The target is a helicase associated domain-containing protein from Streptomyces.

Target sequence: MRGAEAFTRGLAALAQYIKRERTVVPRQHTEQITVDGQDHDVRPGVWVSNQKNRRDKLNEQQLAQLAALGLDWA

Starting antibody Fv, numbered sequentially along each chain: VH: EVQLVESGGGLVQPGGSLRLSCAASGFTLTNYSIHWVRQAPGKGLEWVAYIYELFGFEYYADSVKGRFTISADTSKNTAYLQMNSLRAEDTAVYYCARVDIAFDSSGRSSKYFAYWGQGTLVTVSS VL: DIQMTQSPSSLSASVGDRVTITCRASQSIGNNLAWYQQKPGKAPKLLIYSASRLQSGVPSRFSGSRSGTDFTLTISSLQPEDFATYYCQQIGIFSATFGQGTKVEIK

All structures and binding effects described here are computed predictions, and none has been measured.

## Mutant 1

Relative to the starting design, our initial baseline, H:Phe55Leu/H:Ser106Gly is predicted to weaken binding. (H: and L: mark the heavy and light chains; unprefixed residues belong to the target.) In CDR-H2, H:Phe55 rests against Leu11, Ala15, Gln65 and Leu69, whereas leucine reaches only Leu11 and Leu69. In CDR-H3, H:Gly106 gains backbone hydrogen bonds to Arg55 and Ala74, which apparently cannot offset the lost packing or glycine's added flexibility.

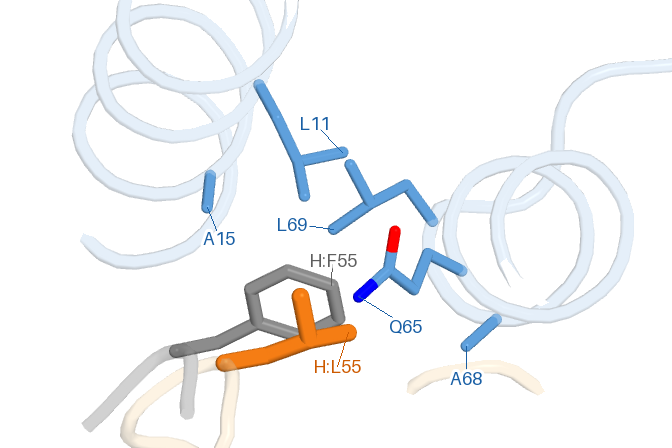
H:Phe55Leu beside target Leu11, Ala15, Gln65 and Leu69, with the old side chain gray, the new one orange and the target blue. Only one of the repeated predictions is pictured each time, with dashes for its possible hydrogen bonds; some don't hold up in repeat predictions, and the text doesn't count them.

## Mutant 2

H:Phe55Tyr/H:Gly107Asn/L:Phe94Arg is predicted to weaken binding greatly. No reliable pose emerges, so we can reason only from the old contacts. Tyrosine brings a hydroxyl to a largely nonpolar patch, and asparagine adds a polar group near Arg55 and Trp73. In CDR-L3, arginine replaces a ring lying against Ile18 and Arg22, where like charges could repel.

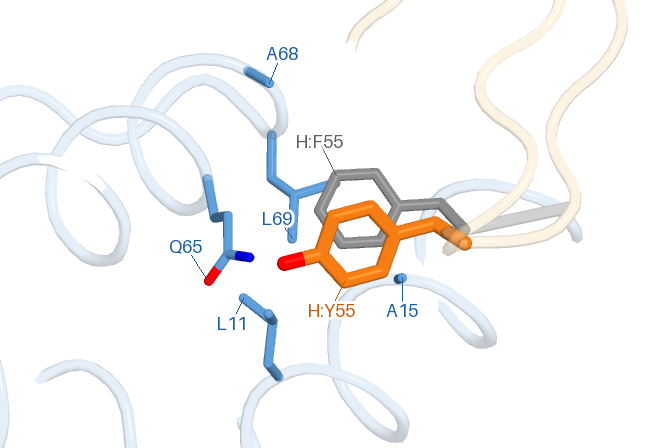
H:Phe55Tyr, overlaid on the earlier pose, near target Leu11, Ala15, Gln65 and Leu69.

## Mutant 3

A large loss of binding is predicted for H:Tyr59Leu/H:Phe103Pro. Again the complex cannot be modelled with confidence. H:Tyr59 only grazes Lys19 and Arg22, but H:Phe103 covers Leu63 and Ala67 on a target helix. Proline is the likelier culprit, since it removes that ring and constrains the CDR-H3 backbone.

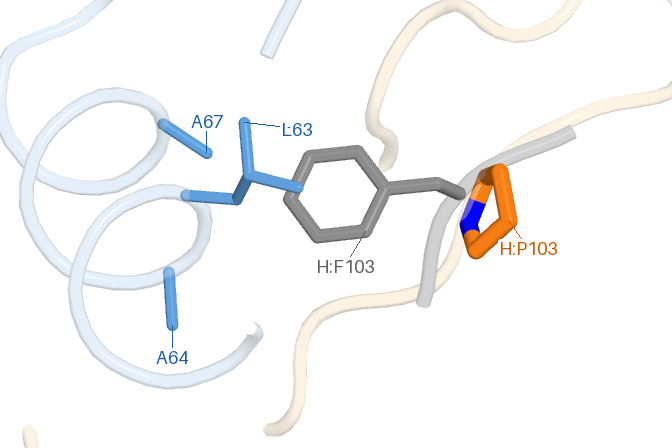
H:Phe103Pro with target Leu63, Ala64 and Ala67.

## Mutant 4

H:Gly107Asp/H:Arg108Ala is expected to weaken binding. H:Arg108 gives up its salt bridge to Asp72 and its packing against Ala74. New backbone hydrogen bonds join H:Asp107 to Trp73, and both H:Ala108 and H:Ser109 to Asp72. Such bonds partly replace ones made to water, which may limit their value.

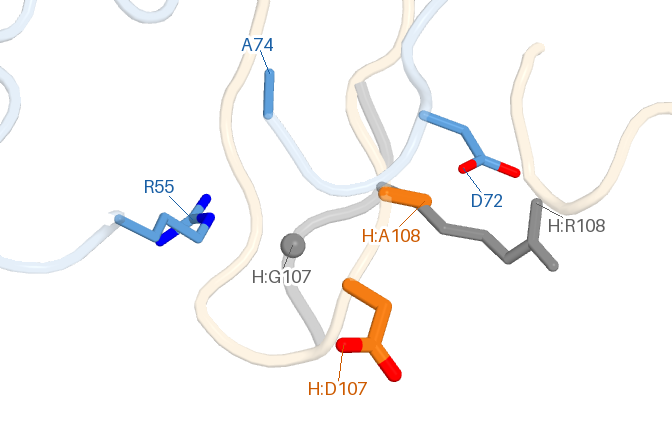
H:Gly107Asp/H:Arg108Ala with target Arg55, Asp72 and Ala74.

## Mutant 5

With H:Asn31Asp/H:Asp104Ser/H:Ser110Thr, predicted binding weakens. Position 31, in CDR-H1, loses a marginal contact with Gln61, and the two CDR-H3 positions have no lasting target contact before or after. The contacts do not explain this result.

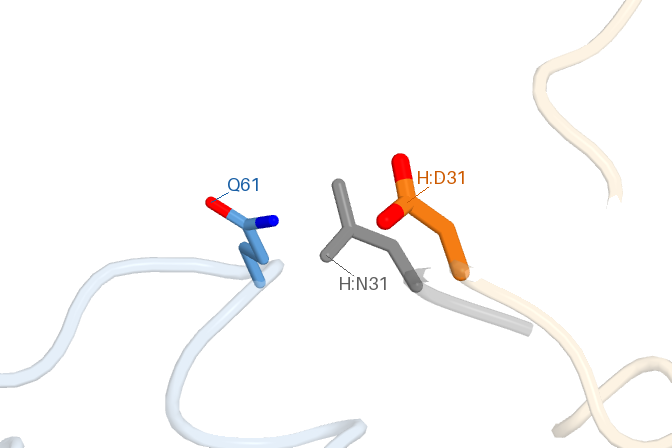
H:Asn31Asp near target Gln61.

## Mutant 6

H:Gly56Ser/L:Phe94Leu is predicted to weaken binding. H:Ser56 keeps the backbone hydrogen bond to Lys19 and adds some packing there. L:Leu94, however, loses Ile18 and only brushes Arg22. A flat aromatic ring probably spans these two side chains better than leucine can.

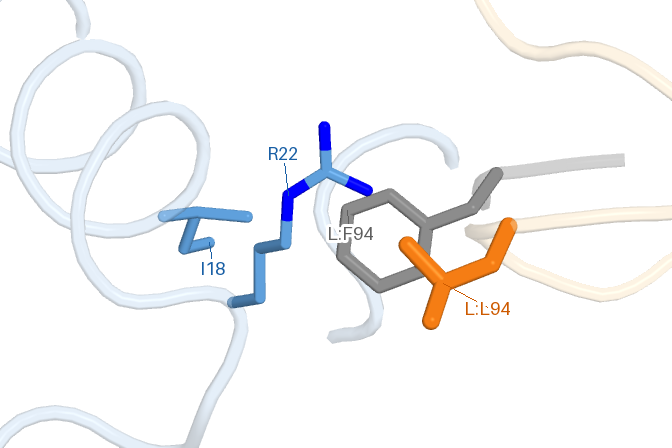
L:Phe94Leu with target Ile18 and Arg22.

## Mutant 7

H:Phe55Ile/H:Gly107Tyr is predicted to strengthen binding, and it becomes the baseline. Glycine hardly reaches Arg55 and Trp73, while H:Tyr107 lies against both and against Leu63. H:Ile55 retains only Gln65 of the phenylalanine's partners, though neighboring H:Leu54 picks up Gln61. Covering new surface from position 107 is the plausible source of the gain, but the two substitutions are not tested separately.

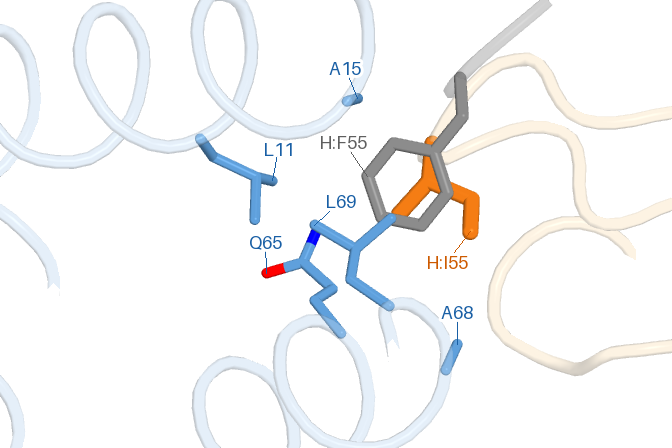
H:Phe55Ile with target Leu11, Ala15, Gln65 and Leu69.

## Mutant 8

On this new baseline, H:Ile101Thr/L:Phe94Met is predicted to weaken binding. H:Ile101 in CDR-H3 sits against Ala64 and Ala67, which the smaller, more polar threonine scarcely reaches. L:Met94 keeps Arg22 but loses Ile18. Although H:Ile55 gains Leu11 and Leu69, the thinner nonpolar contact at both substituted sites seems to matter more.

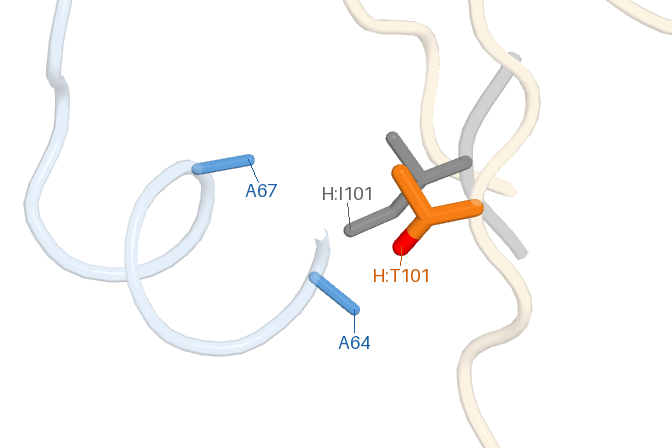
H:Ile101Thr with target Ala64 and Ala67.

## Mutant 9

Predicted binding falls sharply with H:Ile101Leu/H:Phe103Lys. Leucine preserves the contacts with Ala64 and Ala67, but H:Lys103 finds no stable partner, and H:Tyr107 loses Leu63 as well. A charged side chain appears poorly suited to this nonpolar face. A new hydrogen bond from H:Asn31 to Gln61 does not rescue the mutant.

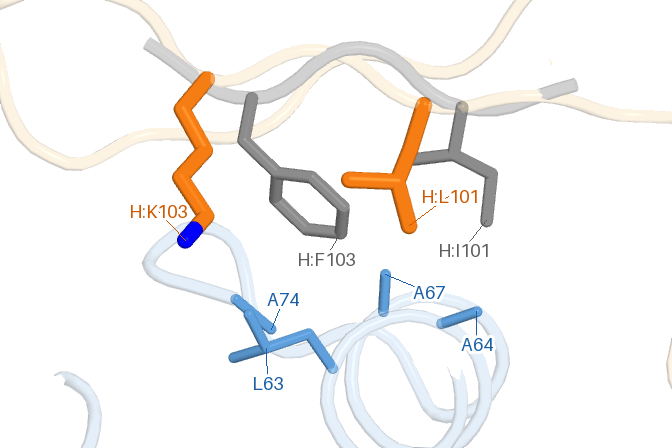
H:Ile101Leu/H:Phe103Lys with target Leu63, Ala64 and Ala67.

## Mutant 10

H:Phe103Met/H:Lys111His is predicted to weaken binding. Both substitutions loosen the hold of CDR-H3 on Ala67. Methionine reaches Leu63 alone, and H:His111 still touches Ala67 but lacks the lysine's hydrogen bond to its backbone. Either loss could account for the outcome.

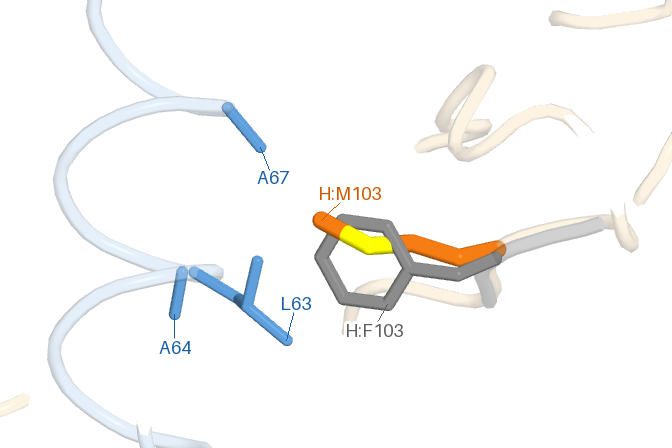
H:Phe103Met with target Leu63, Ala64 and Ala67.

## Mutant 11

For H:Phe103Tyr/H:Ser106Arg/L:Phe94Ser, the prediction is much weaker binding. No dependable pose is available to inspect. Serine removes the ring that covers Ile18 and Arg22, arginine puts positive charge near Arg55, and tyrosine adds a hydroxyl near Leu63. With so many possible causes, we cannot conclude that position 103 rejects tyrosine.

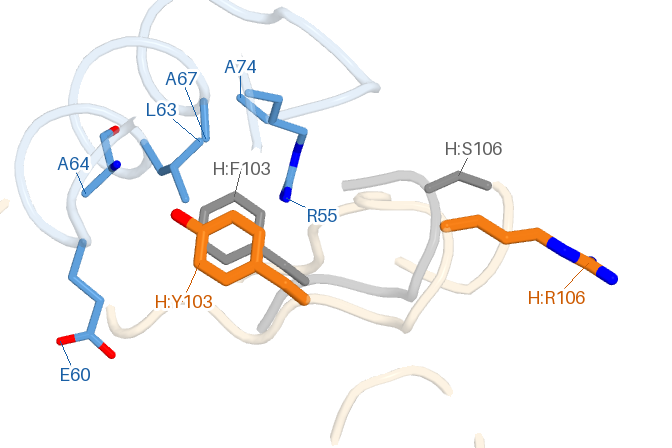
H:Phe103Tyr/H:Ser106Arg with target Arg55, Glu60, Leu63 and Ala67.

## Mutant 12

H:Leu54Asn/H:Phe103Trp/H:Tyr107Trp leaves predicted binding about the same, so the baseline stays. H:Trp103 keeps Leu63 and Ala67 and adds Trp73, while H:Trp107 keeps all three of the tyrosine's partners. H:Ser109 gains hydrogen bonds to Asp72, but H:Asn54 largely lets go of Gln61 and Gln65. Gains and losses may cancel, and both CDR-H3 sites seem to have room for a larger ring.

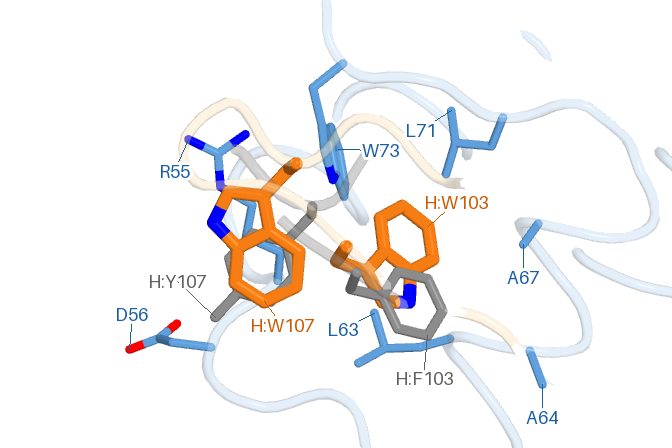
H:Phe103Trp/H:Tyr107Trp with target Arg55, Leu63, Ala67 and Trp73.

## Mutant 13

H:Tyr52Gln/H:Phe103Trp/H:Arg108Phe is predicted to weaken binding severely. The model gives no trustworthy pose. Because H:Trp103 is tolerated in mutant 12, suspicion falls on the other substitutions. Glutamine removes the CDR-H2 ring resting on Ala68, and phenylalanine removes a positive charge near Asp72, although H:Arg108 makes only slight contact there in this baseline.

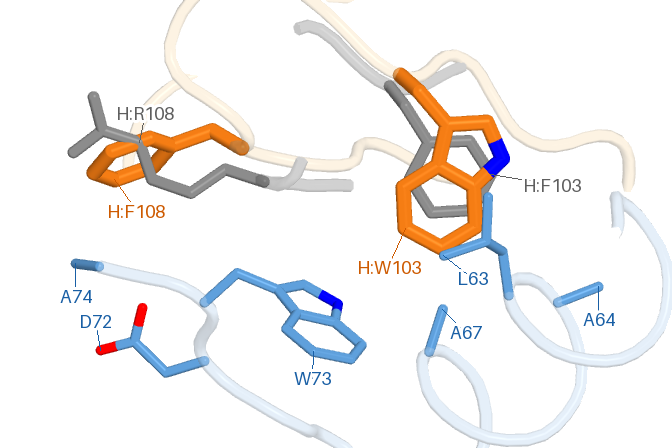
H:Phe103Trp/H:Arg108Phe, overlaid on the earlier pose, near target Leu63, Ala67, Asp72 and Trp73.

## Mutant 14

Much weaker binding is also predicted for H:Asn31Leu/H:Tyr52Val/H:Ser106Trp. H:Val52 no longer reaches Ala68, H:Leu31 makes no persistent contact, and H:Trp106 merely skims Arg55 and Trp73, as serine does. Nearby, H:Leu54 loses Gln61 and H:Ile55 trades Gln65 for Leu69. The tyrosine may therefore help position CDR-H2 as well as cover Ala68.

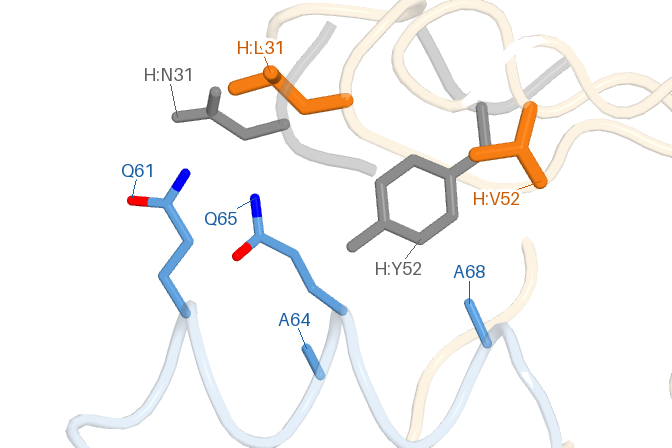
H:Asn31Leu/H:Tyr52Val with target Gln61, Gln65 and Ala68.

## Mutant 15

H:Asn31Asp/H:Tyr59Ile/H:Tyr107Leu is predicted to strengthen binding, and it becomes the baseline. The substituted residues do little to explain why: H:Asp31 remains marginal at Gln61, H:Ile59 loses faint contacts with Lys19 and Arg22, and H:Leu107 keeps Arg55 and Trp73 but drops Leu63. The benefit may come from a better seated CDR-H2, where H:Tyr52 gains Gln65, H:Leu54 forms a backbone hydrogen bond to Gln65, and H:Ile55 gains Leu69.

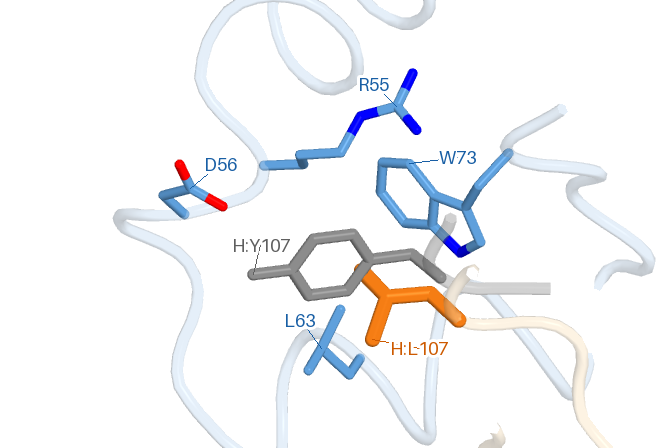
H:Tyr107Leu with target Arg55, Leu63 and Trp73.

## What the target wants

The best design overall is mutant 15, which differs from the start by H:Asn31Asp/H:Phe55Ile/H:Tyr59Ile/H:Gly107Leu. It is predicted to bind far more strongly than the starting design, and its interface is modelled with moderate confidence.

Final sequences: VH: EVQLVESGGGLVQPGGSLRLSCAASGFTLTDYSIHWVRQAPGKGLEWVAYIYELIGFEIYADSVKGRFTISADTSKNTAYLQMNSLRAEDTAVYYCARVDIAFDSSLRSSKYFAYWGQGTLVTVSS VL: DIQMTQSPSSLSASVGDRVTITCRASQSIGNNLAWYQQKPGKAPKLLIYSASRLQSGVPSRFSGSRSGTDFTLTISSLQPEDFATYYCQQIGIFSATFGQGTKVEIK

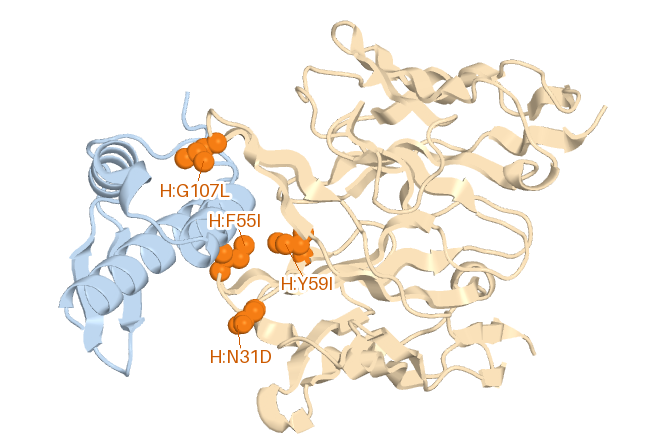
The final complex, with the target pale blue, the binder pale orange and the side chains that differ from the start as orange spheres.

The predictions favor broad nonpolar coverage of the target helix running from Gln61 to Leu69. In CDR-H3, this means an aliphatic residue at H:101 over Ala64, phenylalanine or perhaps tryptophan at H:103 over Leu63 and Ala67, and H:Lys111 bonded to the Ala67 backbone. At H:107, a sizeable hydrophobic side chain suits Arg55 and Trp73, and it need not be aromatic. In CDR-H2, the models favor H:Tyr52 over Gln65 and Ala68, with H:Leu54 and H:Ile55 alongside.

On the neighboring helix, they favor keeping L:Phe94 against Ile18, Lys19 and Arg22. H:Phe57, L:Ile93 and a salt bridge from H:Glu58 to Lys19 also contribute contacts, but none of these positions is varied. Neither is framework H:Lys65, which sits close to the like-charged Arg22.

The predictions disfavor losing the rings at H:52, H:103 and L:94, placing small polar residues at H:101 or H:107, and relying on extra backbone hydrogen bonds to replace side-chain contacts. Every mutant combines substitutions, so each of these preferences remains an inference.